Mutations in a nanobody against Flavobacterium TonB

The starting design is a 121-residue nanobody, modelled with all three CDRs and part of its framework against the biopolymer transporter TonB from Flavobacterium. The target sequence may represent just one domain of that protein.

Target: MKNFLLLAVLFFSIQLGYGQEKTIHPNQNSLYSSAGIEVKPDFPGGIKEFHKYIAKNYITPREAKEIKGKIYVTFIVEIDGSLTDIKVLRDLGFGTSEEAIRVLKLSPKWIPGQQKGMQVRSLFTLPISINGF

Starting design: QVQLQESGGGLVQPGGSLRLSCAASGGTFVTLQSSWVRQAPGEGREWVSSILDMDGRTFYADSVKGRFTIARDNVKNTLYLLMDSLKSDDTAVYYCAKEVYREEPGTSDHWGQGTQVTVSS

Co-folded model of the target and the binder:
Amino acid sequence: MKNFLLLAVLFFSIQLGYGQEKTIHPNQNSLYSSAGIEVKPDFPGGIKEFHKYIAKNYITPREAKEIKGKIYVTFIVEIDGSLTDIKVLRDLGFGTSEEAIRVLKLSPKWIPGQQKGMQVRSLFTLPISINGF
Amino acid sequence: QVQLQESGGGLVQPGGSLRLSCAASGGTFVTLQSSWVRQAPGEGREWVSSILDMDGRTFYADSVKGRFTIARDNVKNTLYLLMDSLKSDDTAVYYCAKEVYREEPGTSDHWGQGTQVTVSS
């Protein structure tokens, strides 16, 4: 009697079709835009600390000492704070973009963005000033 | 000052289509990203779609992928959201947002006033 009742309860629970494929969780592989999420990704200590990091670590290429302007870069801030898919959107040439990519690859971990209280992967775009521009 | 104005919202039946527009004005700036963001009654903002203005790559929330298309017209300085196969869950105010760069004050966000989309069964 007890064994049949326990089996019936287990079988009844399965037959009720409480499938888990419709569970609503944030998809950690989804990519968000920084412009549209509740909490934007950020450098530890904020954007001022990012500018200090760049100023300290960016080595202007010899061929670019007279180049003034901005490089525009984009990257994904991963949930673990690493930067991936680093791309230059506007290049000034003369090795400036390669150095920007190098410095970003060495970045301390970023603070990931959040959506609905969960950390998410997010796309971030920003300028890097070359020679004070 | 950067100004954004949305239009093209309205009432539509499920399965219908709309095209939203966002006209940008207000001087010289570099646009880093352009986005559509929506807000249903009593809910937070939900990112819908973005375009990277400098290279044209597009990105979509899973909830709209395959149904919505973000596009731009650089001659008209206008951003579009083409919405097909609309569902009741798409009912929201739709905002245009831009992240822009100027020498001063640097990177800043700008938002339009929003346009209402209502999908009624």
């Amino acid at each position: 009697m007890k064994n049949f009742l326990l089996l019936a309860v287990l079988f009844f629970s399965i037959q009720l079709g409480y499938g888990q494929e419709k569970t609503i969780h944030p998809n950690q592989n989804s990519l968000y835009s920084s412009a549209g999420i509740e909490v934007k990704p950020d450098f530890p200590g904020g954007i001022k600390e990012f500018h200090k990091y760049i100023a300290k670590n960016y080595i202007t290429p010899r061929e670019a000492k007279e180049i003034k302007g901005k490089i525009y870069v984009t990257f994904i801030v991963e949930i673990d704070g690493s930067l991936t898919d680093i791309k230059v959107l506007r290049d000034l040439g003369f090795g400036t973009s390669e150095e920007a990519i190098r410095v970003l690859k060495l970045s301390p971990k970023w603070i990931p963005g959040q959506q609905k209280g969960m950390q998410v992967r997010s796309l971030f775009t920003l300028p890097i000033s070359i020679n004070g521009f | 000052q950067v100004q954004l104005q949305e239009s093209g919202g309205g009432l539509v039946q499920p399965g219908g289509s709309l095209r939203l527009s966002c006209a940008a004005s207000g001087g010289t700036f570099v646009t880093l990203q352009s986005s559509w963001v929506r807000q249903a009654p009593g809910e937070g903002r939900e990112w819908v779609s973005s375009i990277l203005d400098m290279d044209g790559r597009t990105f979509y929330a899973d909830s709209v992928k395959g149904r919505f298309t973000i596009a731009r017209d650089n001659v008209k300085n206008t951003l579009y959201l083409l919405m097909d196969s609309l569902k009741s869950d798409d009912t929201a105010v739709y905002y245009c947002a831009k992240e822009v760069y100027r020498e001063e004050p640097g990177t800043s966000d700008h938002w339009g006033q929003g346009t209402q989309v209502t999908v009624s069964s």

Numbering runs sequentially along each chain, without an antibody scheme. The binder's Gln33, Trp47, Ser50 and Glu99 gather around a target loop stretching from Ser30 to Gly36. Its Leu32, Leu52 and Met54 rest on the target's strands, while acidic residues in CDR3 pair with the target's Lys40 and Lys70.

All structures and outcomes here are computed predictions, untested by experiment. Each mutant is made from the best design so far, the incumbent, and compared with it.

1. Is S108H predicted to be deleterious to binding? No, it is advantageous. Ser108 in the binder's CDR3 has no lasting contact with the target, whereas the larger histidine just reaches the target's Lys40. Elsewhere, the binder's Ser35 gains a hydrogen bond to the backbone of target Ala35, and its Tyr101 lets go of target Lys70. The benefit may owe more to a better fit around the target loop than to the histidine's light touch. This mutant becomes the incumbent.

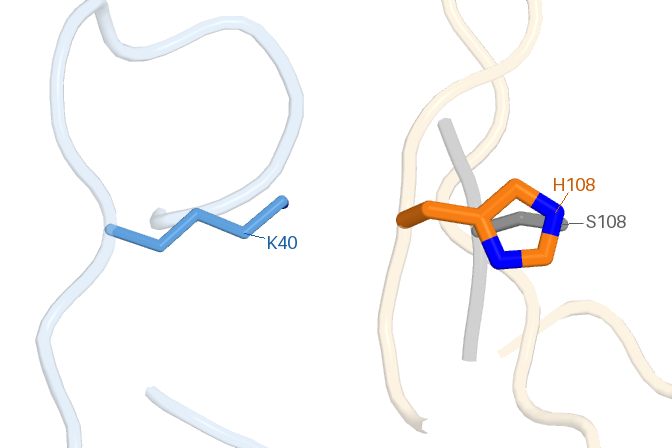
S108H beside target Lys40, with the old binder laid onto the new pose, the old side chain in gray, the new one in orange and the target residue in blue. The close-ups each come from a single predicted structure, whose polar contacts are dashed; the discussion ignores those that don't recur across predictions.

2. How does E99L stack up against the incumbent on predicted binding? It falls behind. Glu99 in the binder's CDR3 forms a salt bridge with target Lys40, hydrogen-bonds to target Ser34 and lies against target Ala35. Leucine only grazes target Thr125, and the binder's Gln33 and Ser35 lose hydrogen bonds too. This polar site appears to need a partner that a hydrocarbon side chain cannot supply, and Glu99 stays.

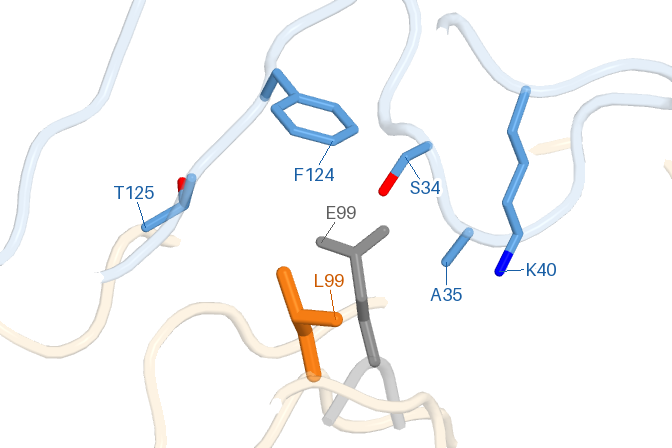
E99L with target residues Ser34, Ala35, Lys40 and Thr125.

3. Is V30D+R57Y expected to be a stronger binder? Yes, stronger. In the binder's CDR2, Arg57 sits near the target's Lys87, another positive charge; tyrosine removes that pairing and settles against target Leu123. In CDR1, Val30 touches target Tyr72, while aspartate finds no stable partner in this model. Trading repulsion for a hydrophobic contact is a plausible explanation, but neither mutation is tried alone, so the credit cannot be divided. Both are carried forward.

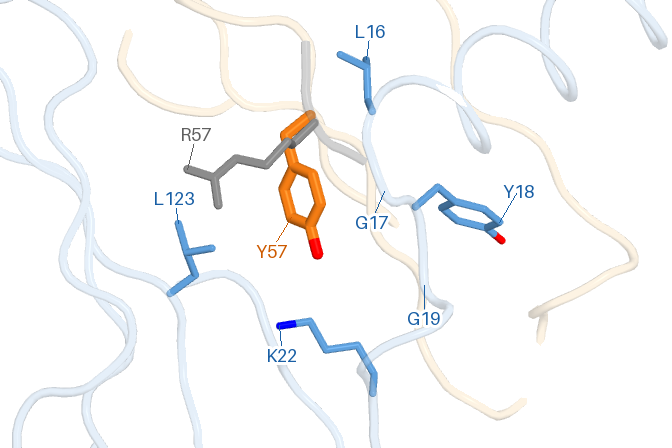
R57Y, with the old binder laid onto the new pose and target residues including Tyr18, Lys22 and Leu123.

4. What does Y101Q do to the binder's modelled affinity? It lowers it. Tyr101 in the binder's CDR3 leans on target Pro127 and hydrogen-bonds to His51 in a target helix. Glutamine keeps the proline contact but loses the bond, and the binder's Thr107 parts from the target's Lys40 and Phe124. The long, rigid tyrosine probably spans the gap between strand and helix better than glutamine can. Tyr101 is retained.

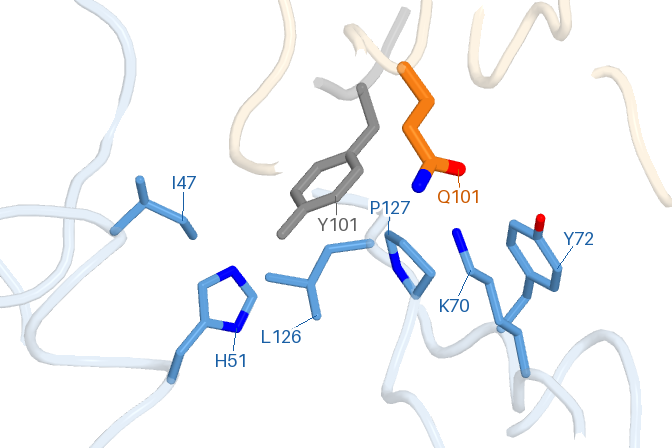
Y101Q with target residues including Ile47, His51 and Pro127.

5. Does S50R harm predicted binding? Yes, severely. Ser50 in the binder's CDR2 hydrogen-bonds to Ser33 of the target loop. With arginine there, the binder cannot be placed reliably on the target, so there are no new contacts to interpret. A likely reason is that a long, charged side chain has no room where a small hydroxyl meets the loop. The incumbent stands.

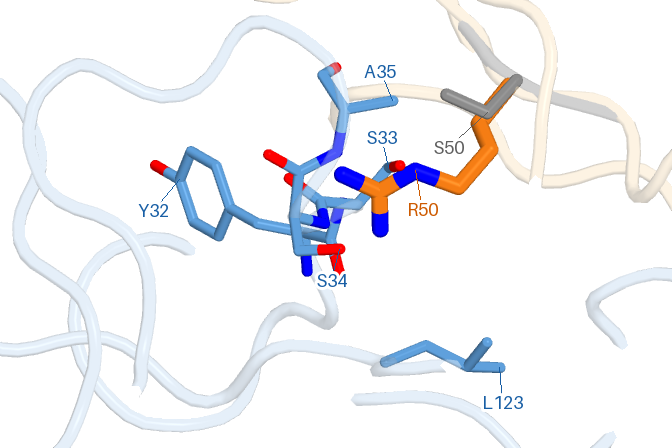
S50R laid onto the earlier design's pose, with target residues Tyr32 through Ala35 and Leu123.

6. How does Q33L+T58V compare with the incumbent on computed binding? It is far behind. Gln33 in the binder's CDR1 ties loop to strand, hydrogen-bonding to the target's Ser33, Ser34 and Leu123 backbone. Leucine merely brushes target Ser33, the pose shifts, and the binder's Leu52 leaves target Leu123. Binder position 58 has no regular contact as either threonine or valine. The lost amide is therefore the likelier cause, though the pair does not isolate it. Neither mutation is kept.

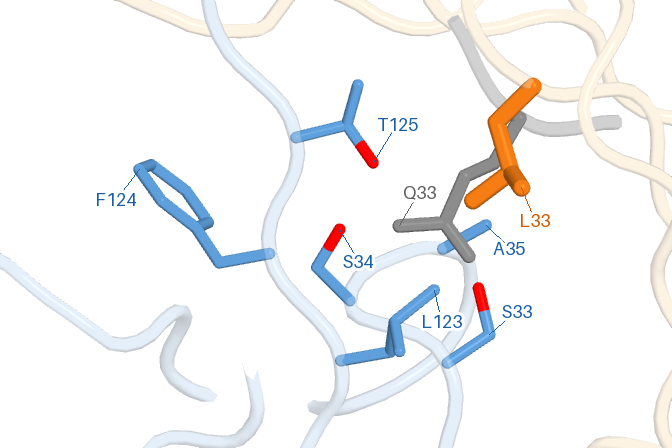
Q33L with target residues including Ser33, Ser34 and Leu123.

7. Is the H108D mutant predicted to bind more strongly? No, it is a weaker binder. An acid near the target's Lys40 might seem attractive, yet aspartate forms no salt bridge and loses even the histidine's faint contact. The bond from binder Ser35 to target Ala35, which arrived with S108H, also disappears. Histidine outperforms both serine and aspartate here, perhaps because its bulk helps position CDR3, and it remains in place.

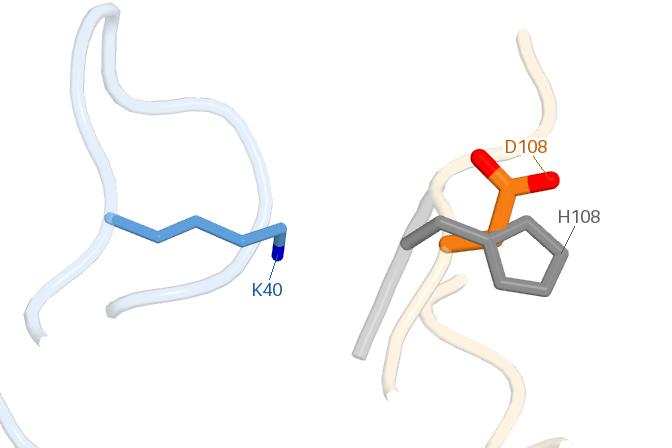
H108D with target Lys40.

8. What does G56M do to predicted affinity? Nothing meaningful; it holds steady. Neither glycine nor methionine at this position in the binder's CDR2 keeps in contact with the target. Added hydrophobic surface presumably earns nothing when there is no partner to bury it against. The incumbent keeps Gly56.

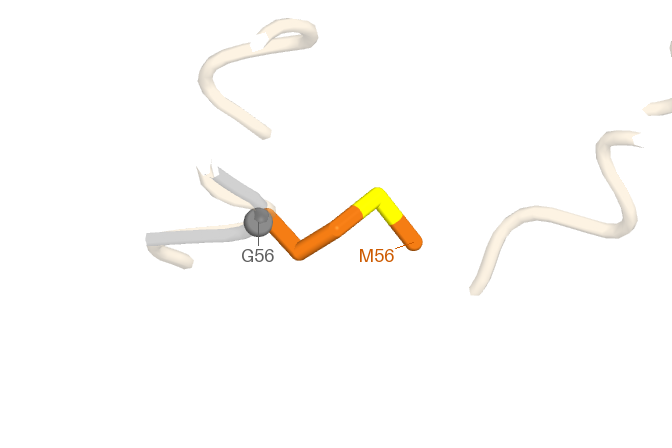
G56M, with no target residue close enough to be drawn.

9. Is M54L+R102S deleterious to modelled binding? No, it is neutral. Met54 in the binder's CDR2 lies across the target's Tyr72, Leu89 and Arg90. Leucine, also hydrophobic but shorter, retains the tyrosine and leucine contacts and gives up the arginine. Binder position 102, in CDR3, has no consistent partner before or after. The strand patch seems to tolerate a conservative swap, although the mutations could be offsetting each other. Neither is adopted.

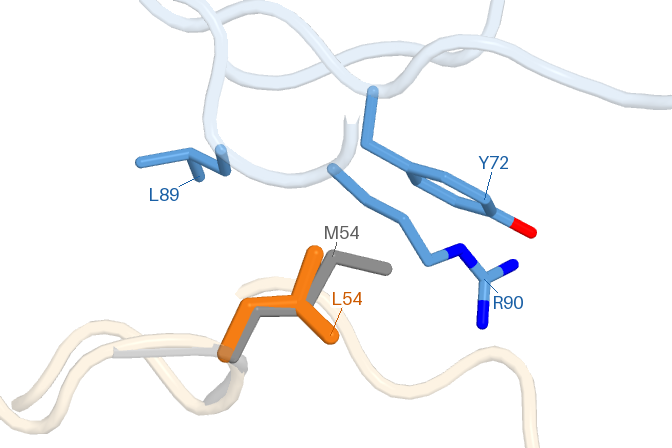
M54L with target residues Tyr72, Leu89 and Arg90.

10. Where does F59E stand against the incumbent on predicted binding? Far behind it. The ring of Phe59, in the binder's CDR2, nestles among the target's Leu31, Tyr32, Ser33 and Leu123. Of these, glutamate reaches only Leu31. The mutant probably pays both for losing a broad aromatic surface and for bringing a charge into largely nonpolar surroundings. Phe59 stays.

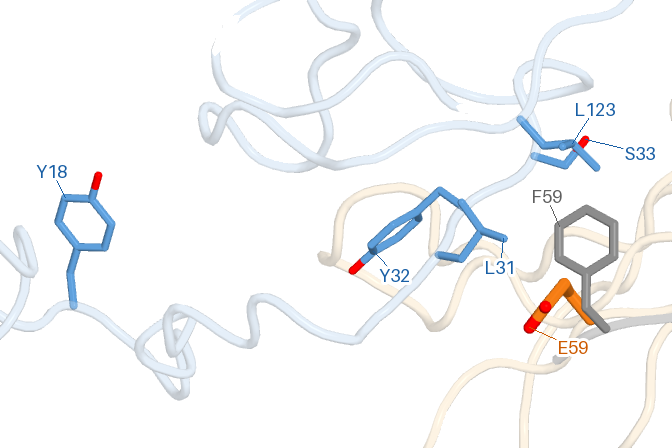
F59E with target residues including Leu31, Tyr32, Ser33 and Leu123.

11. Is L32G computed to be a stronger binder? No, a much weaker one. Leu32 in the binder's CDR1 fits against Tyr72 and Thr125 on the target's strands, and glycine leaves only a trace of the threonine contact. The binder's Thr31 takes up contact with target Tyr72 without making good the loss. Removing the side chain likely opens a gap and may loosen CDR1 as well. The incumbent is unchanged.

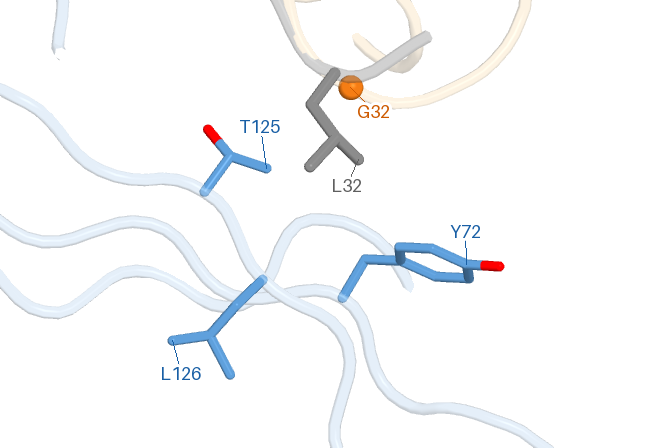
L32G with target residues Tyr72, Thr125 and Leu126.

12. What does D55K+D109T do to expected affinity? It lowers it sharply. Asp109 in the binder's CDR3 touches target Ala35, hydrogen-bonds to the backbone of target Gly36 and forms a salt bridge with target Lys40. Threonine only skims that lysine, and the binder shifts on the target. Binder position 55 contacts target Leu89 either way, but lysine there may be unwelcome near the target's Lys87 and Arg90. Either mutation or both could be responsible, and both are dropped.

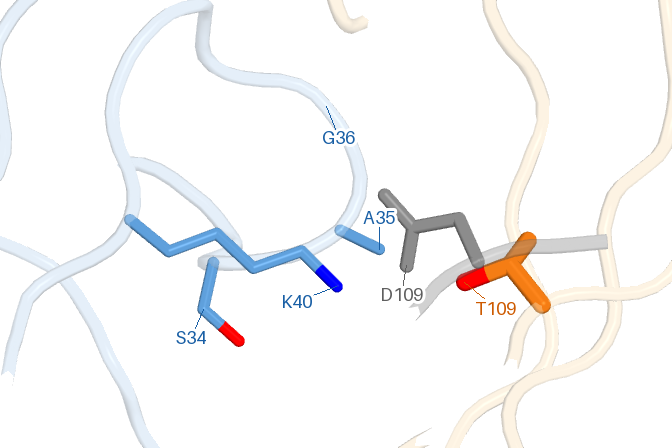
D109T with target residues Ser34, Ala35, Gly36 and Lys40.

13. Is S35D+Y57W predicted to damage binding? Yes, greatly. The binder's Ser35 hydrogen-bonds to the backbone of target Ala35, whereas aspartate makes only glancing contact with the loop. At binder position 57, tryptophan meets target Lys87 in place of the tyrosine's partner, Leu123. The pose moves, and the binder's Gln33 and Ser50 lose hydrogen bonds to the target. A charge crowded against the loop could explain this, as could the larger ring. Neither mutation goes forward.

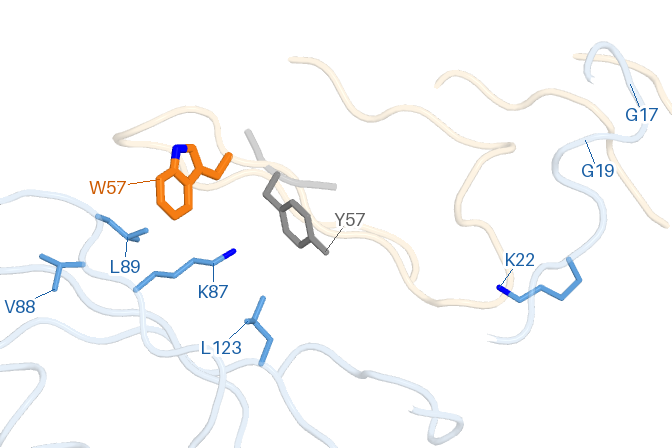
Y57W with target residues including Lys87, Leu89 and Leu123.

14. How does D109N stack up against the incumbent on modelled binding? It comes out ahead. Asparagine gives up the aspartate's salt bridge with target Lys40 and bonds to the target backbone at Ala35 instead of Gly36. The binder's Thr107 now hydrogen-bonds to that lysine. Its Gln33 and Trp47 also take over contacts with the target's Ala35 and Gly36 from its Ser35 and Val37. This rearrangement apparently more than repays the lost charge pair, perhaps helped by an amide being cheaper to withdraw from water. The mutant becomes the incumbent.

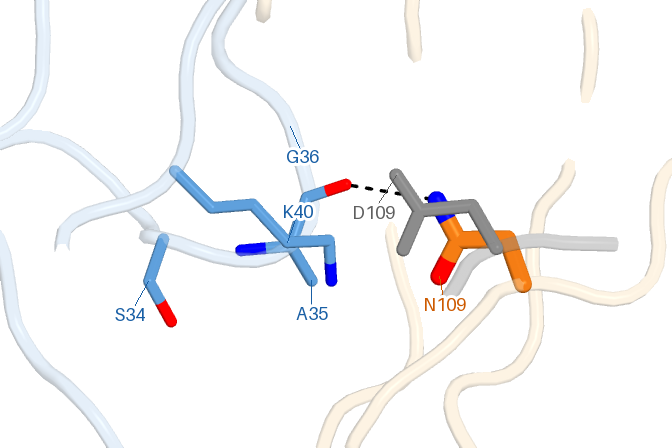
D109N with target residues Ser34, Ala35, Gly36 and Lys40.

15. Is P105V predicted to make a stronger binder? No, it binds about as well. Proline and valine at this position in the binder's CDR3 both sit at the very edge of contact with Ile47 in a target helix. Exchanging one small nonpolar residue for another probably buries little new surface, and Pro105 is kept.

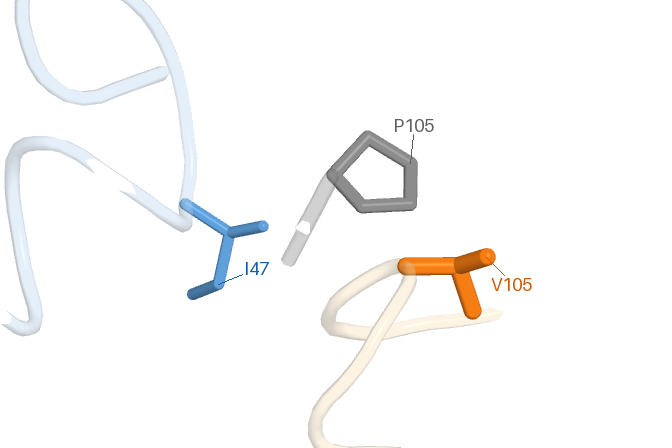
P105V with target Ile47.

The best design overall is mutant 14, which carries V30D+R57Y+S108H+D109N. It is predicted to bind far better than the start, with a confidently modelled interface. In this complex the binder's Asp30, initially without a partner, hydrogen-bonds to target Tyr72 and forms a salt bridge with target Arg90.

Final design: QVQLQESGGGLVQPGGSLRLSCAASGGTFDTLQSSWVRQAPGEGREWVSSILDMDGYTFYADSVKGRFTIARDNVKNTLYLLMDSLKSDDTAVYYCAKEVYREEPGTHNHWGQGTQVTVSS

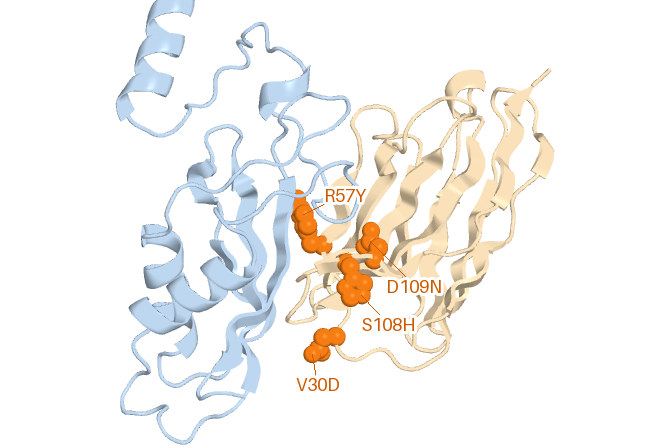
The whole final complex, with the target in pale blue, the binder in pale orange and the side chains that differ from the start as orange spheres.

The predictions favor a binder that meets the target loop around Ser33 to Gly36 with closely fitted hydrogen-bonding groups: an amide at binder position 33, a small serine at 50 and probably at 35, and asparagine over aspartate at 109. Near the target's Lys40, they favor the binder's Glu99 and His108. They also favor hydrophobic bulk from the binder's Leu32 on the strands, Phe59 between loop and strand, and Tyr101 between strand and helix. Its Asp30 and Tyr57 are preferred as a pair, while the substitutions tried at 54, 56, 102 and 105 make little difference.

The changes to avoid, by these predictions, are crowding the target loop with a large charged residue, replacing its polar partners with leucine, and stripping away the binder's nonpolar contacts. An acid near a target lysine is no guarantee of improvement: around Lys40, the preferred residue is acidic at binder position 99 but not at 108 or 109.